# Fitting a nanobody to a Hymenobacter protein

The target is a DUF3969 family protein from Hymenobacter, or possibly one domain of it. The binding site is mostly helical, with many acidic side chains and a hydrophobic stretch running into a loop.

Target sequence: MSAPFRLVLDASSYKQLVLALSEDASATFLQQPSDLPHHQKELLLSRHQAEAILDALEDLLCIKGITNGEINAYGMWLEPLINLINEPLQD

Starting nanobody: QVQLVESGGGLVQPRGSLRLSCAASGFTFSIYLMSWYRQAPGKEREMVSTISPRKGYTNYSDSVKGRFTISRDNAKNTVYLHMNSLKPEDTAVYYCNARGYGDNPWGQGTQVTVSS

Structure prediction before any mutation:
Amino acid sequence: MSAPFRLVLDASSYKQLVLALSEDASATFLQQPSDLPHHQKELLLSRHQAEAILDALEDLLCIKGITNGEINAYGMWLEPLINLINEPLQD
Amino acid sequence: QVQLVESGGGLVQPRGSLRLSCAASGFTFSIYLMSWYRQAPGKEREMVSTISPRKGYTNYSDSVKGRFTISRDNAKNTVYLHMNSLKPEDTAVYYCNARGYGDNPWGQGTQVTVSS
């Protein structure tokens, strides 16, 4: 049984998510969003898929998003995506 | 409920070593980036080290790089900070944090005091 995890993003946030994970072969499920009104995209994911997205974004934040203990420009670009994924994963 | 409990602090001589622990509960520890912060009297809280959830990539501030080592044990829901070559300027309350988790839960911290 899958418990669908519904992620709704504006088109710009969706493009950011796809760009951030462009080299992650395990993220192919991002390629088929549904279109919603008002320039939004919908992704229906399992909890496992949502956790995989979060894990990949957290790796990127650690590797590329922090310089000398401070969030850099890449990290500031990345953190809103992390927050969007994380909110629905909280119980 | 989310809890982070830091431990392992104490009084230590310069060039000494200390290992801090942070026990986590109430959330899925293994999917969140974990960080250590410190706050010295009269200073802002600063991030000193970070470790990614599963692959364990690490990041260190320049002030601690080469002296501190962050690690995690996802089976025990615990993150560690092994501190070597301690200096008086490392004196602070040390906090762990589950960065990326909602309200960024904070523990109560553990005091590290380095004095001659």

All structures and outcomes here are computed, and none has been measured. Residues are numbered sequentially along each chain, without an antibody numbering scheme.

The nanobody's CDR2 loop faces the target's acidic Glu51, Asp55 and Asp59 and reaches along to Ile66. CDR1 lies against target Leu54 and Leu61, and CDR3 meets Glu79 and Asn86. Each candidate makes two mutations in the best nanobody design so far, and they carry forward only if it beats that design.

## Candidate 1

The variant with serine 52 to alanine and asparagine 59 to tryptophan is predicted to bind far worse. Ser52 hydrogen-bonds to target Asp59, and Asn59 to the target backbone at Cys62 and Ile66. Both replacements lose those bonds, and although the tryptophan rests against target Leu61, Cys62 and Ile66, the pose shifts.

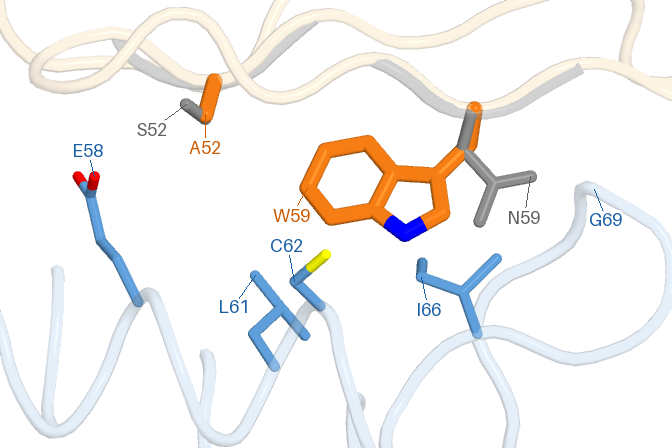
Ala52 and Trp59 near target Glu58, Leu61, Cys62 and Ile66, with the old binder overlaid on the new pose (old side chains gray, new orange, target blue). Here and below, any dashes link polar atoms that lie close in one sampled model; the text follows the consensus of the predictions, so the two can differ.

## Candidate 2

Threonine 28 to serine with asparagine 59 to glycine appears highly unfavorable to predicted binding, and no reliable pose emerges. Thr28 only grazes target Arg47, so the likelier cause is glycine's lack of an amide side chain to bond with the target backbone.

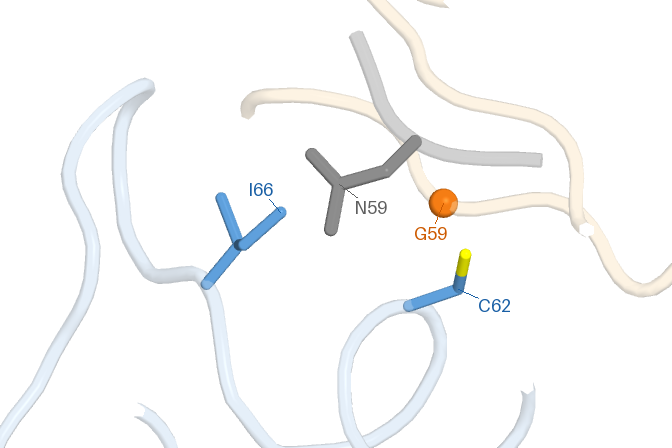
Asparagine 59 to glycine, beside target Cys62 and Ile66.

## Candidate 3

Proline 53 to isoleucine plus tyrosine 57 to leucine greatly destabilizes the modelled complex, leaving its geometry uncertain. Pro53 sits against target Asp55 and Glu58, and Tyr57 against Asp59 and Ile63. Losing proline's rigidity may matter, as may putting leucine beside an acid.

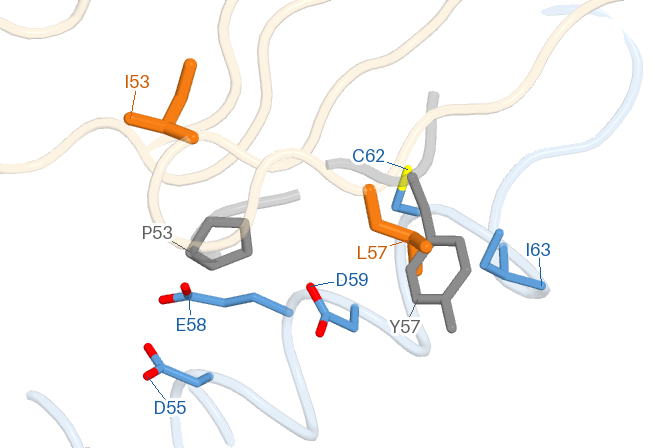
Ile53 and Leu57 with target Asp55, Glu58, Asp59 and Ile63.

## Candidate 4

Asparagine 59 to lysine with arginine 99 to proline is likely a major setback for binding, with no dependable pose. Besides replacing Asn59's amide, the pair removes Arg99, which lies on target Ile71 and forms a salt bridge with Glu79.

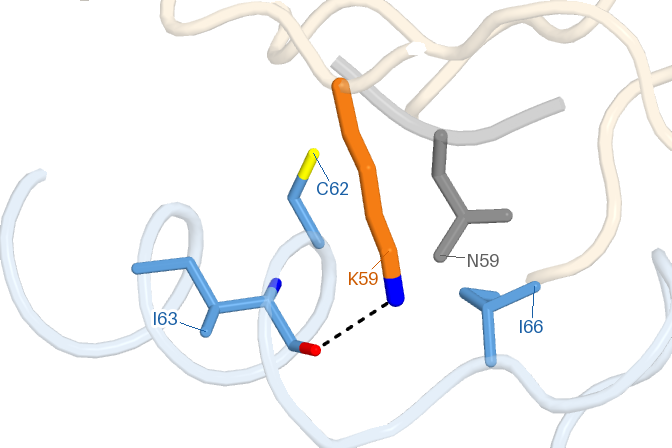
Asparagine 59 to lysine, near target Cys62, Ile63 and Ile66.

## Candidate 5

After leucine 33 to isoleucine and asparagine 59 to glutamine, predicted binding drops sharply and the nanobody's placement is unclear. Leu33 nestles against target Glu58, Leu61 and Cys62. Isoleucine branches earlier and glutamine reaches farther, so shape may count even when chemistry is conserved.

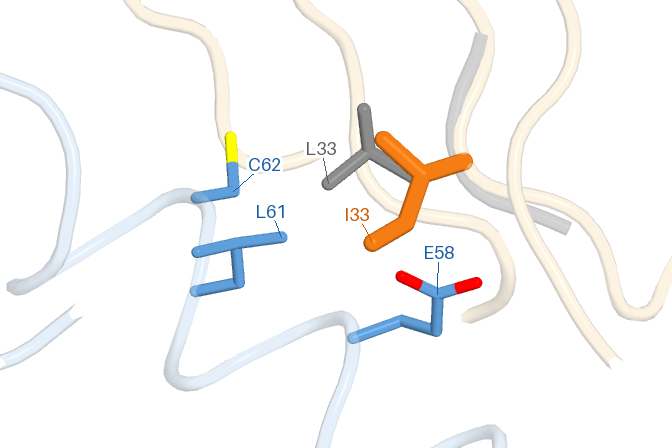
Leucine 33 to isoleucine, overlaid on the earlier pose, with target Glu58, Leu61 and Cys62.

## Candidate 6

Computed binding deteriorates badly with isoleucine 31 to proline and threonine 58 to isoleucine, and no pose is convincing. Ile31 leans on target Glu51 and Leu54, while Thr58 merely brushes Cys62. Proline may distort CDR1, though the pair cannot separate the two effects.

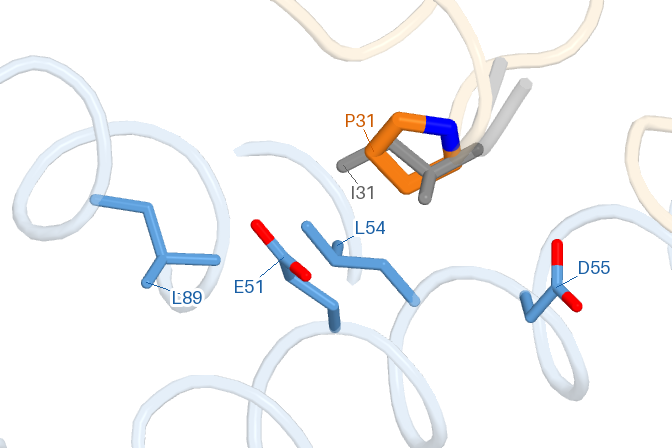
Isoleucine 31 to proline, near target Glu51, Leu54 and Asp55.

## Candidate 7

The variant with tyrosine 57 to arginine and tyrosine 101 to phenylalanine is expected to bind much worse and has no trustworthy pose. Tyr57 covers target Asp59 and Ile63, and Tyr101 touches Gln90. Arginine looks like a natural partner for Asp59, and the contacts do not explain the loss.

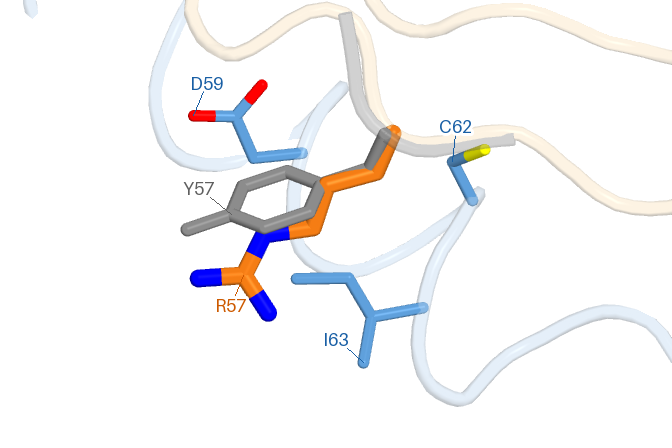
Tyrosine 57 to arginine, overlaid on the earlier pose, with target Asp59, Cys62 and Ile63.

## Candidate 8

Proline 53 to isoleucine with arginine 99 to lysine seems very unfavorable to modelled binding, and the pose is unresolved. Lysine keeps the charge for target Glu79 but lacks arginine's broad, flat tip. Ile53 also appears in candidate 3, so it could be responsible instead.

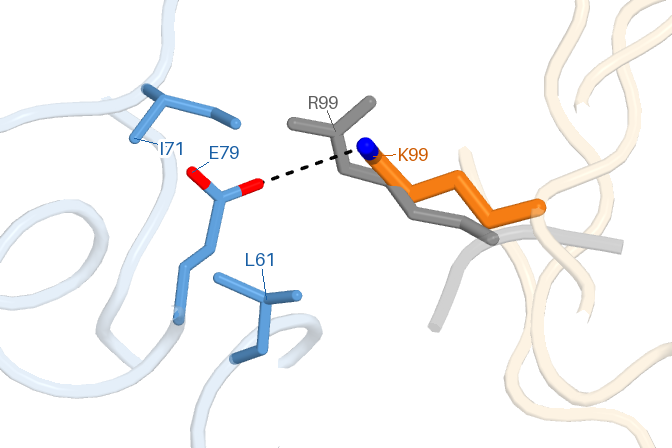
Arginine 99 to lysine, near target Leu61, Ile71 and Glu79.

## Candidate 9

Threonine 28 to isoleucine plus glycine 102 to proline leaves the predicted stability of the complex about unchanged. Before and after, these positions only skim the target, near Arg47 and Asn86 respectively, which probably explains their tolerance. The starting design stays.

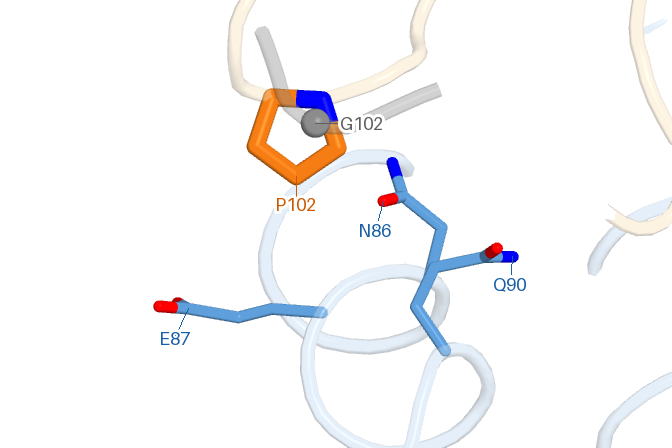
Glycine 102 to proline, near target Asn86, Glu87 and Gln90.

## Candidate 10

Isoleucine 31 to leucine with glycine 100 to serine is likely an improvement in binding. Leu31 keeps the contact with target Glu51, though here not with Leu54. Where Gly100 offers only a backbone hydrogen bond to target Asn86, serine bonds to Glu58, plausibly because its short hydroxyl suits that carboxylate. Both mutations carry forward.

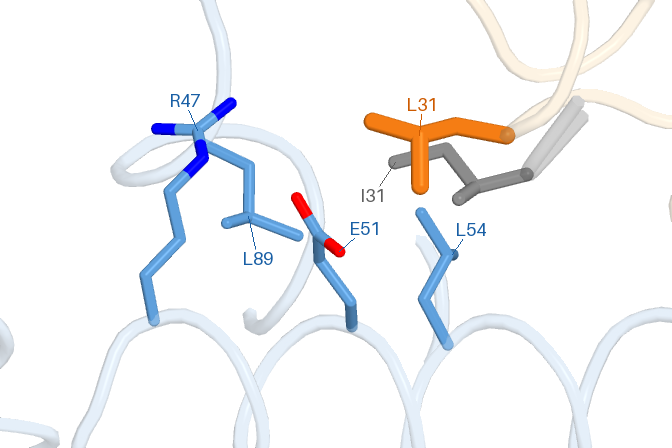
Isoleucine 31 to leucine, near target Arg47, Glu51 and Leu54.

## Candidate 11

With lysine 55 to arginine and serine 100 to threonine, predicted binding moves neither up nor down. Arginine adds target Asp24 to lysine's salt bridges with Asp55 and Asp59. Threonine keeps the bond to target Glu58 and also touches Ile82. The extra contacts bring no clear gain, so neither mutation is kept.

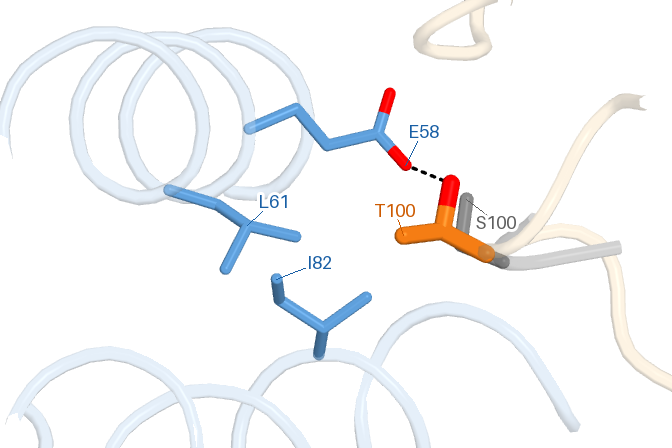
Serine 100 to threonine, with target Glu58, Leu61 and Ile82.

## Candidate 12

Modelled binding deteriorates steeply after arginine 54 to tyrosine and glycine 102 to threonine. Arg54's salt bridge to target Glu51 disappears, and the neutral tyrosine settles by Leu54 and Glu58 in a shifted pose. Thr102 makes no lasting contact, and the nanobody's Tyr32 loses target Asn86.

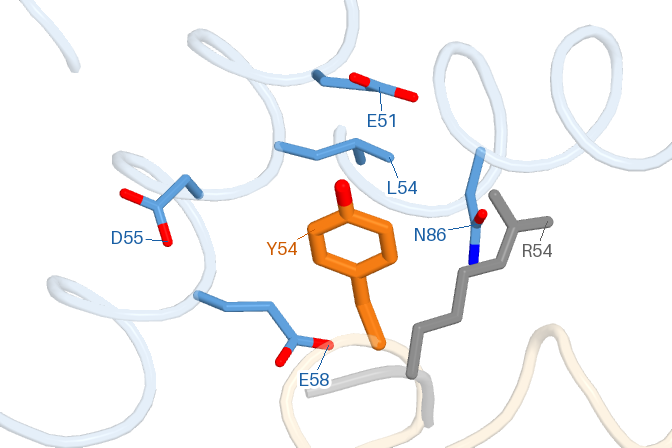
Arginine 54 to tyrosine, with the old binder overlaid on the new pose, near target Glu51, Leu54 and Glu58.

## Candidate 13

The variant with leucine 31 to isoleucine and lysine 55 to threonine is predicted to bind far worse. Threonine hydrogen-bonds to target Asp59 but cannot replace lysine's two salt bridges, and both Ile31 and Arg54 lose target Glu51. Since the starting design accommodates Ile31, the missing charge is the stronger suspect.

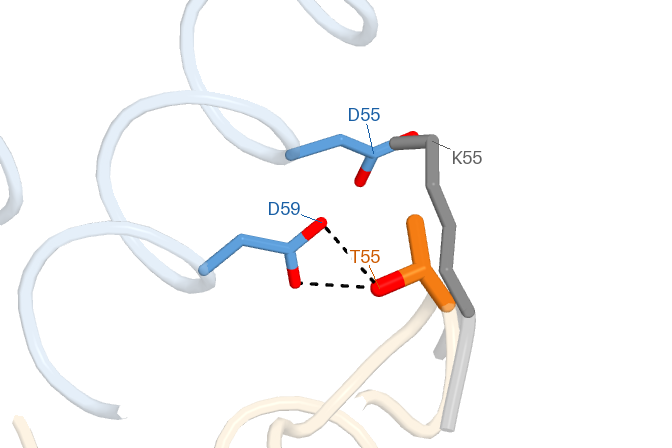
Lysine 55 to threonine, with the old binder overlaid on the new pose, beside target Asp55 and Asp59.

## Candidate 14

Leucine 31 to arginine with isoleucine 51 to tryptophan looks strongly unfavorable to computed binding. Arg31 gains salt bridges to target Glu51 and Asp55, but Arg54 and Lys55 lose theirs to the same acids, suggesting competition. Trp51 loses isoleucine's faint touch on target Cys62, and its bulk may disturb CDR2.

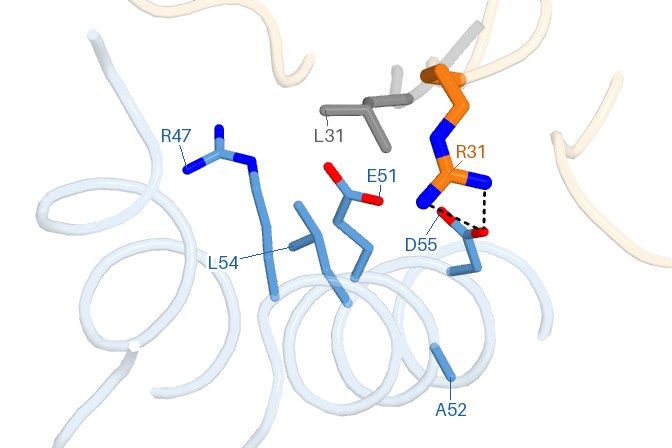
Leucine 31 to arginine, near target Glu51, Leu54 and Asp55.

## Candidate 15

Leucine 33 to tyrosine plus proline 53 to tyrosine severely destabilizes the predicted complex. Tyr33 trades target Glu58 and Cys62 for Ile66 and Ile71, while Tyr53 reaches beyond Glu58 to Leu61 and Ile82. The nanobody shifts and Tyr32 loses target Asn86, perhaps because the rings need too much room.

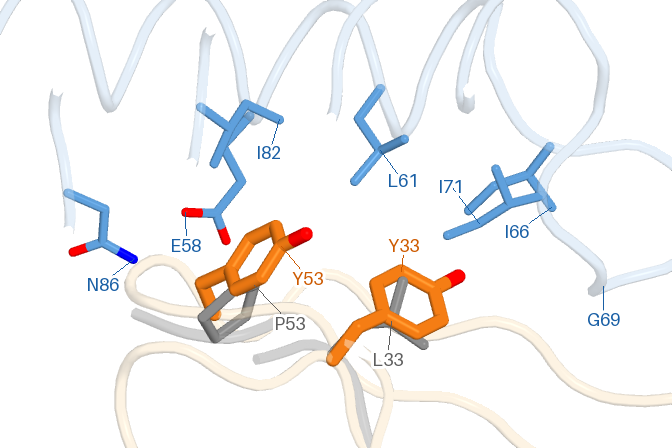
Tyr33 and Tyr53, with the old binder overlaid on the new pose, near target Glu58, Leu61, Ile66 and Ile82.

## Candidate 16

Leucine 33 to tyrosine with asparagine 59 to tyrosine is likely a large setback for binding, and no credible pose is found. Both original residues contact target Cys62, where two aromatic rings may crowd the interface and disrupt the backbone hydrogen bonds.

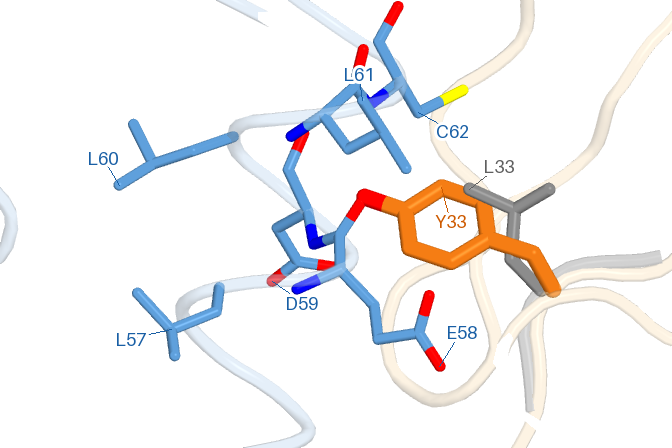
Leucine 33 to tyrosine, overlaid on the earlier pose, near target Glu58, Leu61 and Cys62.

## Candidate 17

After lysine 55 to arginine and tyrosine 57 to serine, predicted binding moves upward. Arg55 forms salt bridges with target Asp24 and Asp55 and lies along Ala56 and Asp59. Ser57 keeps tyrosine's contact with target Ile63 and adds a hydrogen bond to Asp59, which no longer has a salt bridge from position 55. The two may be sharing out the acids, and both carry forward.

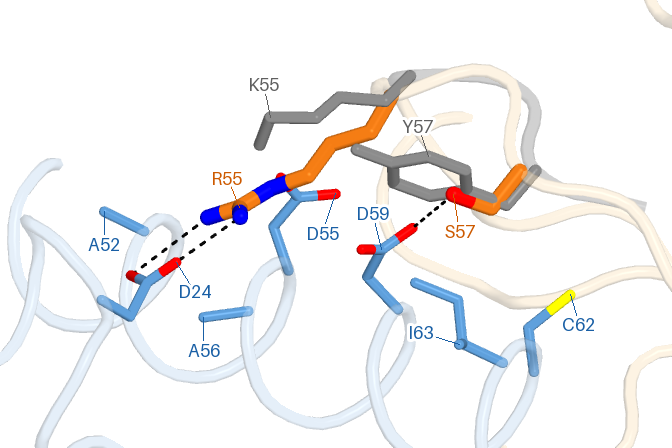
Arg55 and Ser57 with target Asp24, Asp55, Ala56, Asp59 and Ile63.

## Candidate 18

Computed binding weakens with arginine 55 to tyrosine and serine 100 to asparagine. Tyrosine rests on target Asp59 but gives up both salt bridges. Asparagine touches target Ile82 and keeps a backbone bond to Asn86, but loses the hydrogen bond to Glu58. Either loss could account for the decline.

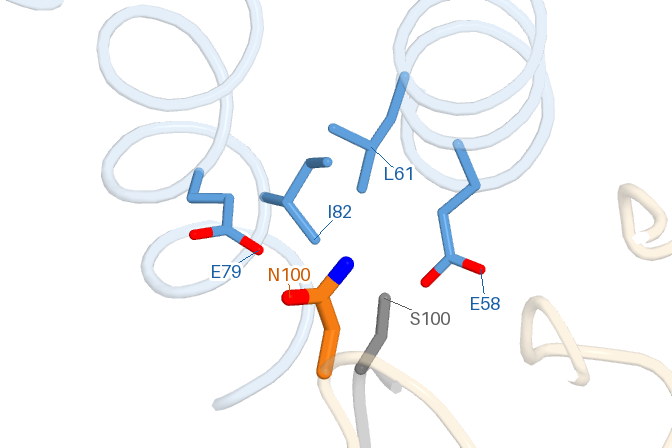
Serine 100 to asparagine, near target Glu58, Leu61 and Ile82.

## What this target wants

The best design overall is candidate 17, carrying Leu31, Arg55, Ser57 and Ser100. It has a confidently modelled interface and is predicted to bind far better than the start.

Final nanobody: QVQLVESGGGLVQPRGSLRLSCAASGFTFSLYLMSWYRQAPGKEREMVSTISPRRGSTNYSDSVKGRFTISRDNAKNTVYLHMNSLKPEDTAVYYCNARSYGDNPWGQGTQVTVSS

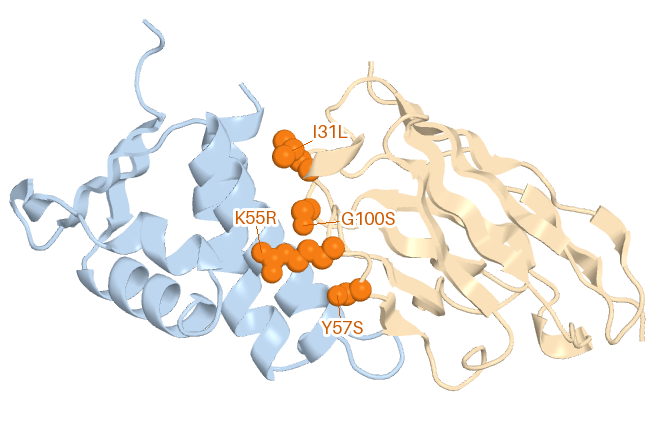
The final complex, with the target pale blue, the nanobody pale orange and its mutated side chains as orange spheres.

Because mutations come in pairs, the role of any single position is an inference. The predictions favor positive side chains at nanobody positions 54, 55 and 99, facing target Glu51, Asp24 and Asp55, and Glu79 respectively. They favor small hydroxyl groups at 52 and 57 for target Asp59, and at 100 for Glu58.

Elsewhere, they favor a close fit: leucines at 31 and 33 against target Leu54 and Leu61, a compact Pro53, Tyr32 on target Asn86, and Met47 and Thr50 on target Ile66. Asn59 seems worth keeping for its bonds to the target backbone, since every candidate that replaces it is predicted to fare far worse.

The predictions argue against aromatic rings at 33, 53 and 59, against removing the charge at 54 or 55, and against adding an arginine where the target's acids already have partners.